Designing a minibinder against IscA

The site on IscA, an iron-binding Fe-S cluster assembly protein from Bacillota, posed a mixed chemical problem. Its strands interleave hydrophobic and charged side chains beside a loop bearing two cysteines, so a partner must cover greasy surface while satisfying charges and backbone polar groups.

Target sequence: MATLTITDKALEYIKSHGKPVYLELFQVISCCIDIRESPSVRLGQPHDPHNYSCEEIQGIMVYIPHELPAIPLTITLSNFLGFKKLVIEGWSLA

Starting binder: SLYFVKEVVRKHLKNFSEKQVETVIRITMRIVETRDNDPELYREALEELRNEAEKMSRRARKAWVMVLRRVYKRQGWQADIRLKDGDDDNN

This is the structural model for those sequences.
């Protein structure tokens, strides 16, 4: 049961684009050292929507991959070097 | 930068051989140089990480995990980095 929230700045940014959002998981195959990068947040629909649960969160449609860990996560808007990017906070399994 | 990676490696691999230290530095630098720039070279660096870590003790692998966590944090790359359960000493 994942709890997913969106900050006010991220919500404004997403609504300004008029598109849904999906979380894209990256899987890194390893044997002894495991590196799992945080999911990407993308505007739009995923190309394989049957692998996602579509939920309405704070007035926007969010596609959540079935394999997303059930931990509290927040979509935020990062402003790094003048570029705005949607990012996940709360991705810490260690 | 190379300076940062060397400092983190020296901190975590104090009692390891020069060859192990050099290997960890080299491969970790490949990751730093490629992660944002070239997905193919990044994958190759991760494969080299896998191959060399398999040759190391669990203690050396744990030290490398600590290096990687510090480096990823410094770079702003959010990742969960851990030893895989199946590489435990008794497994």
């Amino acid at each position: 049961m994942a709890t997913l929230t969106i900050t006010d700045k991220a919500l404004e940014y997403i609504k300004s684009h008029g598109k849904p959002v999906y979380l894209e998981l990256f899987q890194v195959i390893s044997c002894c050292i495991d590196i799992r990068e945080s999911p990407s947040v993308r505007l739009g629909q995923p190309h394989d929507p049957h692998n996602y649960s579509c939920e309405e969160i704070q007035g926007i449609m969010v596609y959540i991959p079935h394999e997303l860990p059930a931990i509290p996560l927040t979509i935020t808007l990062s402003n790094f070097l003048g570029f705005k990017k949607l990012v996940i906070e709360g991705w810490s399994l260690a | 930068s190379l300076y940062f990676v060397k400092e983190v490696v020296r901190k975590h691999l104090k009692n390891f051989s020069e060859k192990q230290v050099e290997t960890v530095i080299r491969i970790t630098m490949r990751i730093v140089e490629t992660r944002d720039n070239d997905p193919e070279l990044y994958r190759e660096a991760l494969e080299e990480l896998r191959n060399e870590a398999e040759k190391m003790s669990r203690r050396a692998r744990k030290a490398w995990v600590m290096v990687l966590r510090r480096v990823y944090k410094r770079q702003g790359w959010q990742a969960d980095i851990r030893l895989k359960d199946g590489d435990d000493d008794n497994n």

Every structure and binding outcome described here was predicted by computer rather than measured. Each design was made by mutating the incumbent, the best binder so far, and was compared with it.

1. With R35I+Y72V+R82M+L83F, computed binding went down sharply. In the starting binder, R35 formed a salt bridge with target E37, Y72 lay against target I35, and R82 paired backbones with target D34, while L83 made little contact. The variant could not be placed reliably, leaving the responsible mutation unknown.

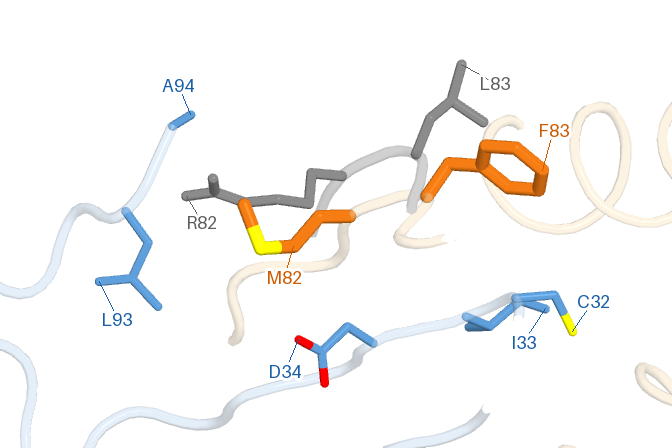
R82M+L83F near target C32, I33, D34 and L93, with old side chains gray, new ones orange and target residues blue. In every panel, a dashed line is a polar contact in that particular model; only those that persist from model to model count as bonds in the text.

2. L49A+D80F was superior by the score and became the incumbent. Alanine gave up faint contacts with target I33 and I35. On the binder's strand, F80 kept the backbone hydrogen bond to target R36 and the contact with target L93, plausibly a better neighbor for phenylalanine than for aspartate. Binder P39 and R43 also reached target F26, though neither mutation could be credited alone.

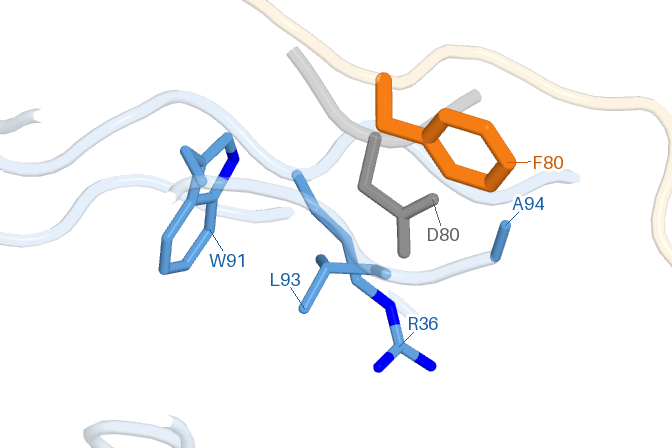
D80F beside target R36, W91 and L93.

3. E54K made computed binding go down steeply. In helix 3, glutamate had touched target C32, and lysine touched both C31 and C32. Binder R43 and K84, however, lost hydrogen bonds to the target backbone, suggesting that the charge reversal disturbed the wider fit.

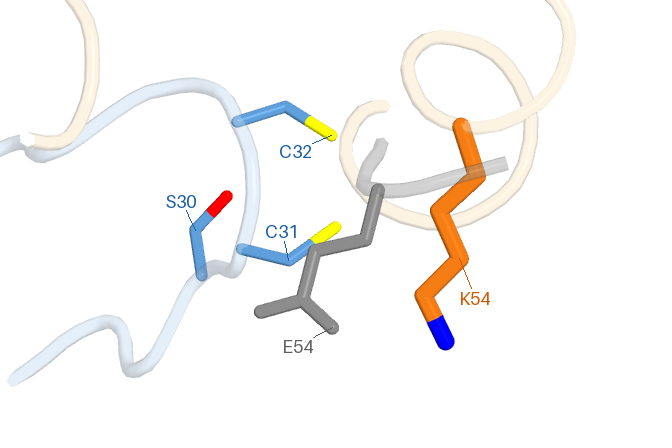
E54K beside target S30, C31 and C32.

4. Q78K proved far inferior by the score. This loop position kept its backbone bond to target S38 and gained a salt bridge with target E89. Meanwhile helix 3 lost contacts with target L25, F26 and V28, which may have outweighed the new charge pair.

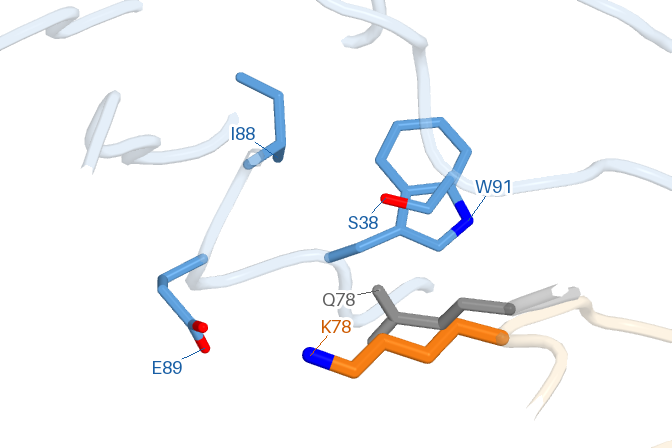
Q78K near target S38, E89 and W91.

5. After R82N, computed binding went far down. Besides pairing backbones with target D34, the strand's arginine had formed a salt bridge with it, despite the nearby positive charge of target R36. Asparagine is shorter and neutral, so losing that bridge may explain why no dependable pose emerged.

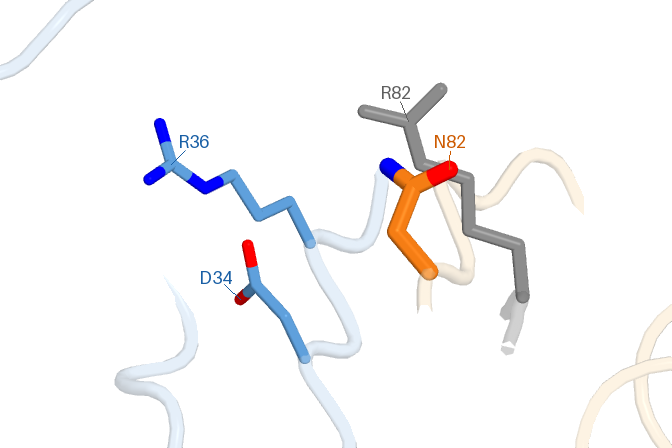
R82N with target D34 and R36.

6. P39L+E54D+W77A+F80I was much inferior by the score. L39 still met target F26, and I80 spread across target W91, S92 and L93. The shorter D54 only grazed target C32, and A77 lost tryptophan's faint contact with target E37. No single cause could be separated out.

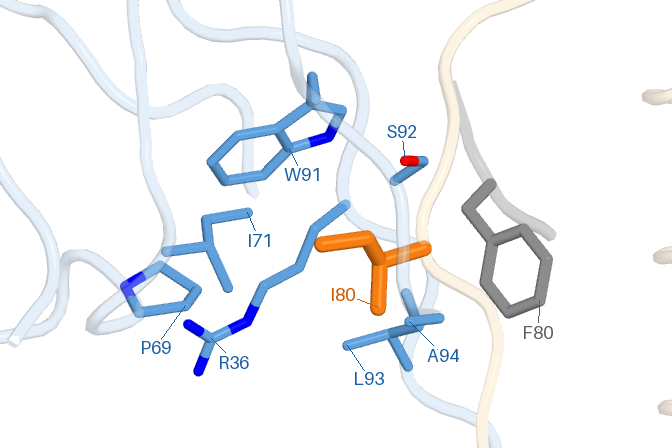
F80I among target R36, W91, S92 and L93.

7. Y42H sent computed binding up and was carried forward. Like tyrosine, histidine in helix 3 touched target F26 and hydrogen-bonded to target E37, but it also rested against E37. The smaller ring perhaps let the neighboring binder loop settle closer, since R35 and D36 gained backbone hydrogen bonds to target R42.

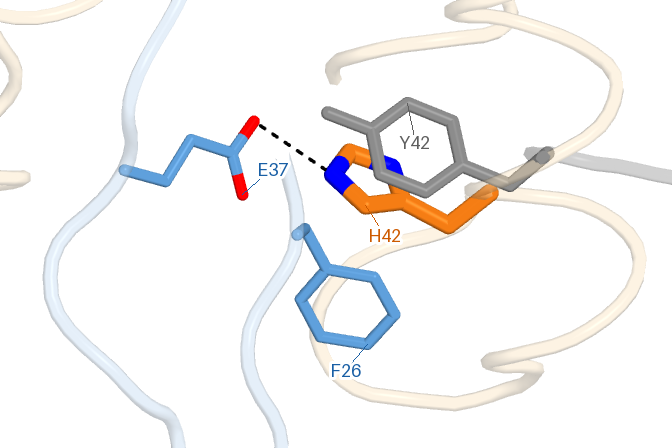
Y42H with target F26 and E37.

8. For H42K+A79Q, computed binding went down greatly. K42 exchanged the hydrogen bond to target E37 for a salt bridge, but neither new residue nestled against E37 as its predecessor had. Binder Q78 also lost a hydrogen bond to target S38. Close fit may have mattered more here than complementary charge.

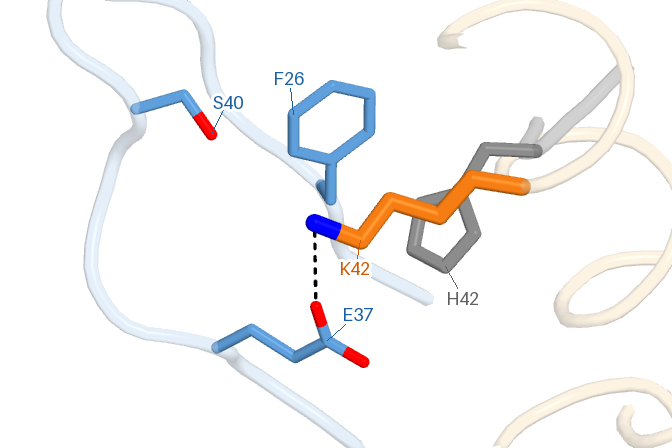
H42K near target F26, E37 and S40.

9. K11E left computed binding about level, and the incumbent stayed. Neither residue at this helix 1 position made lasting contact with the target, which probably explains the tolerance for reversed charge.

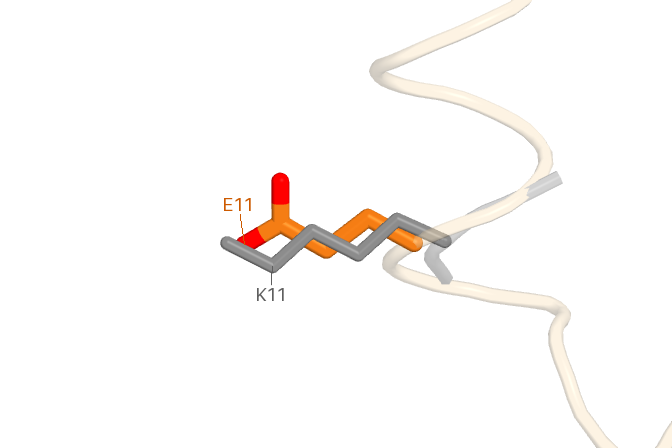
K11E, with no target residue close enough to draw.

10. N37V+R50K+W64F+Q78K was superior by the score, giving a new incumbent. K50 in helix 3 kept arginine's contacts with target V28 and S30 and added I33, a reasonable partner for lysine's hydrocarbon stem. V37 and F64 had no persistent target contact, and K78 retained backbone pairing with target S38. Q78K alone had done badly in design 4, so its companions or the intervening Y42H presumably offset or altered its effect.

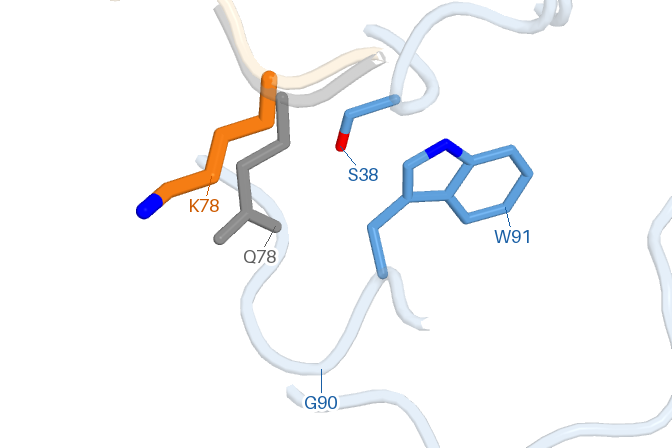
Q78K near target S38, G90 and W91.

11. L68I scored roughly even with the incumbent and was not kept. In helix 4, leucine had brushed target I33 and I35, while isoleucine brushed only I35. A similar hydrophobic side chain apparently served equally well at this marginal contact.

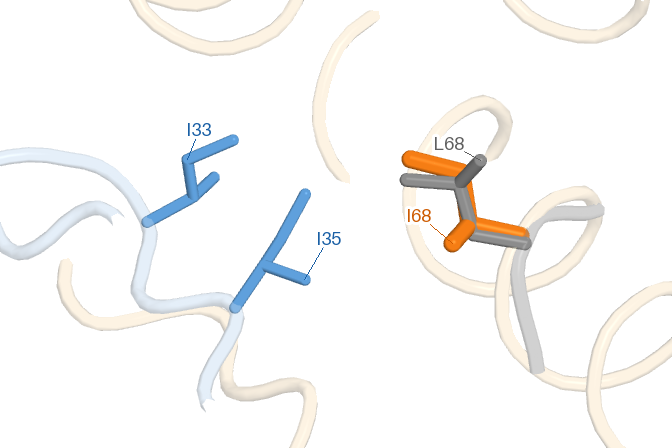
L68I near target I33 and I35.

12. With E47Q+E54L+I81M+D87N, computed binding went down heavily. E54 had leaned on target C32 and I81 on target I35, whereas E47 and D87 were peripheral. Altering the two closer contacts was a plausible cause, but the variant's placement was too uncertain to tell.

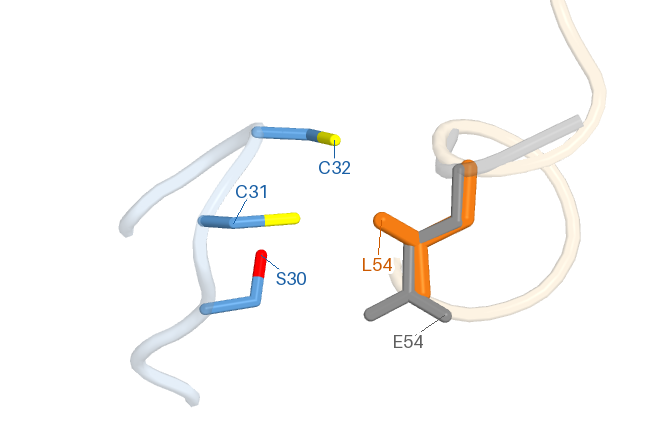
E54L, laid onto the incumbent's pose, near target S30, C31 and C32.

13. R35Y+L46V+R61H+L83M came out far inferior by the score. Tyrosine could not keep the salt bridge to target E37, and the shorter V46 held target F26 and V28 but no longer reached I35. Either loss may have outweighed the new hydrogen bond from H61 to the backbone of target C32. M83 remained peripheral.

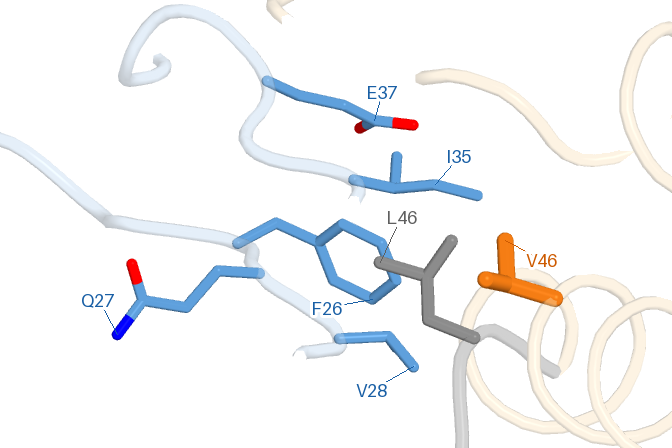
L46V facing target F26, V28 and I35.

14. H42Y+E47D+E54K+F80L drove computed binding far down. The mutated positions largely kept their partners, and L80 added target W91 and S92, but binder D36 lost its salt bridge to target K85. The set undid the gain of design 7 and repeated the mutation of design 3, making both likely contributors.

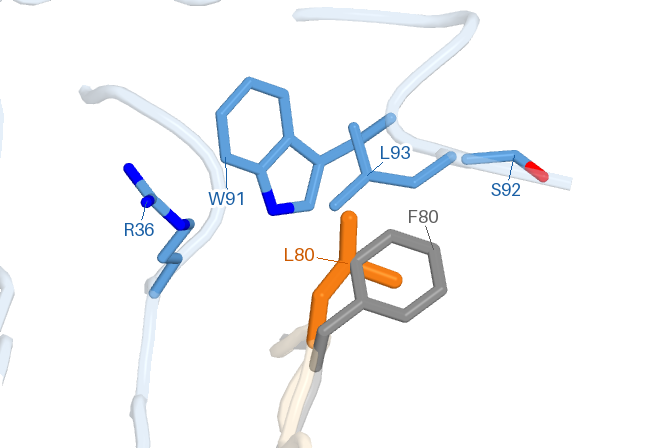
F80L beside target R36, W91, S92 and L93.

15. L46Y+E54D was inferior by the score. Tyrosine kept leucine's hydrophobic partners, reached target Q27 and hydrogen-bonded to target E37, while D54 loosened its hold on target C32. Binder H42, R43 and K50 each lost a contact, so the larger ring may have displaced helix 3.

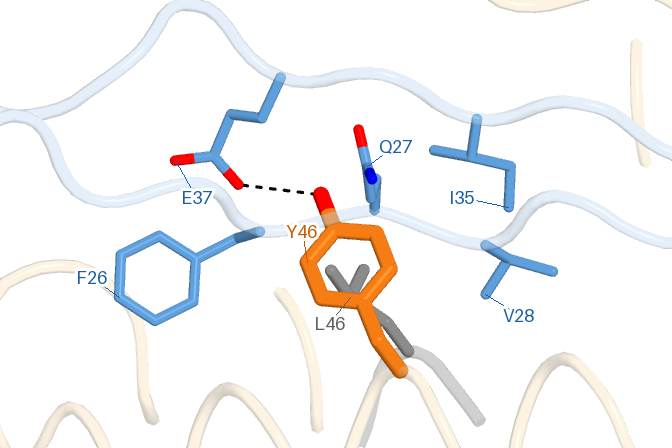
L46Y among target F26, Q27, V28, I35 and E37.

16. Under A79K, computed binding went down by a wide margin. The strand's alanine had sat snugly against target E37, whereas lysine merely skimmed target R36, E37 and W91. As with glutamine in design 8, a long side chain seemed to fit poorly, even with a charge opposite to that of E37.

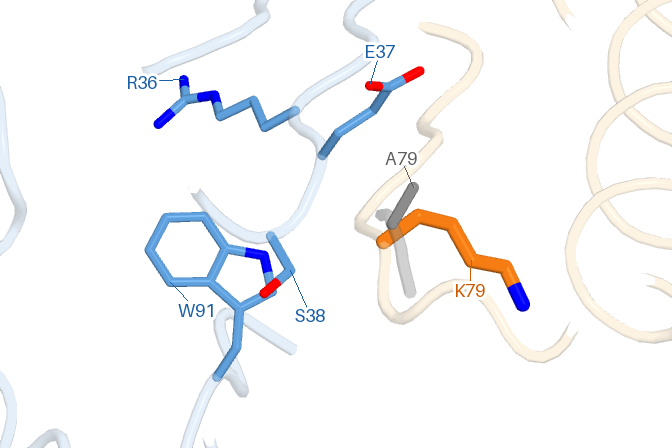
A79K near target R36, E37 and W91.

17. R43V+I81Y was greatly inferior by the score. Valine still touched target F26 but could not replace arginine's hydrogen bond to the backbone of target L25. Y81 stayed on target I35 while binder L46 lost contact with it, possibly through crowding by the ring.

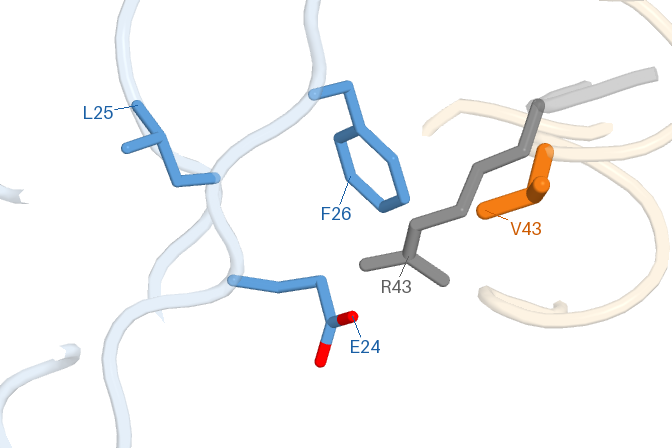
R43V beside target E24, L25 and F26.

18. D36S+L46F+K50G+K84M took computed binding far down, with no trustworthy pose. In the incumbent, D36 and K84 formed salt bridges with target K85 and D34 respectively, K84 also lay along the target's cysteine loop, and L46 and K50 shared target V28. So many contacts were altered that none could be singled out.

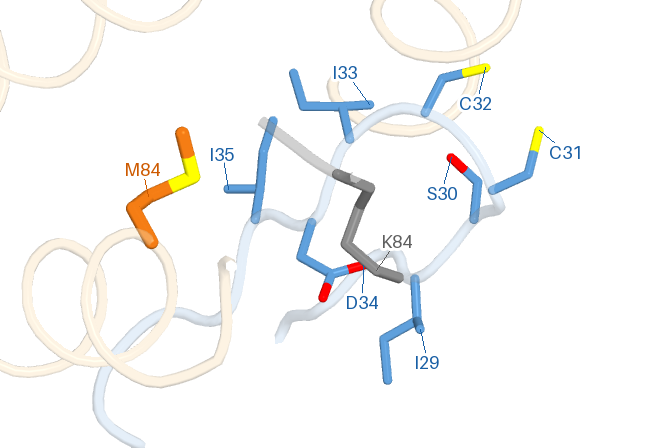
K84M, laid onto the incumbent's pose, along target I29 to I35.

Design 10 was the best overall, far superior to the start by the score and with a confidently predicted interface. It carried N37V+Y42H+L49A+R50K+W64F+Q78K+D80F.

Final binder: SLYFVKEVVRKHLKNFSEKQVETVIRITMRIVETRDVDPELHREALEEAKNEAEKMSRRARKAFVMVLRRVYKRQGWKAFIRLKDGDDDNN

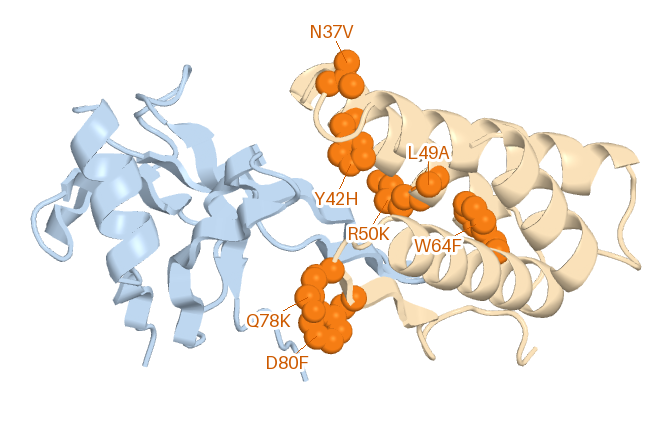
The final complex, with the target pale blue, the binder pale orange and side chains that differ from the start as orange spheres.

The predictions favored a binder that paired its backbone with the target's, through binder positions 78, 80, 82 and 84 opposite target S38, R36, D34 and C32. Along that stretch, they favored a small alanine at 79, hydrophobic F80 and I81 against target L93 and I35, and long positive side chains at 82 and 84 near target D34.

Helix 3 covered the hydrophobic patch of target F26, V28, I33 and I35, with the medium-sized L46 at its center and P39, K50 and A53 around it, while R43 donated a hydrogen bond to the target backbone. Target E37 was best served by a compact polar ring at binder position 42, alongside binder R35 and Y72. Beside target C32, every design that replaced binder E54 scored lower, although only lysine was tested alone.

The clearest things to avoid, by these predictions, were lysine at binder position 54, a long side chain at 79 and a short neutral one at 82. A new salt bridge or hydrogen bond was no guarantee of stronger computed binding, particularly when established contacts were lost along with it.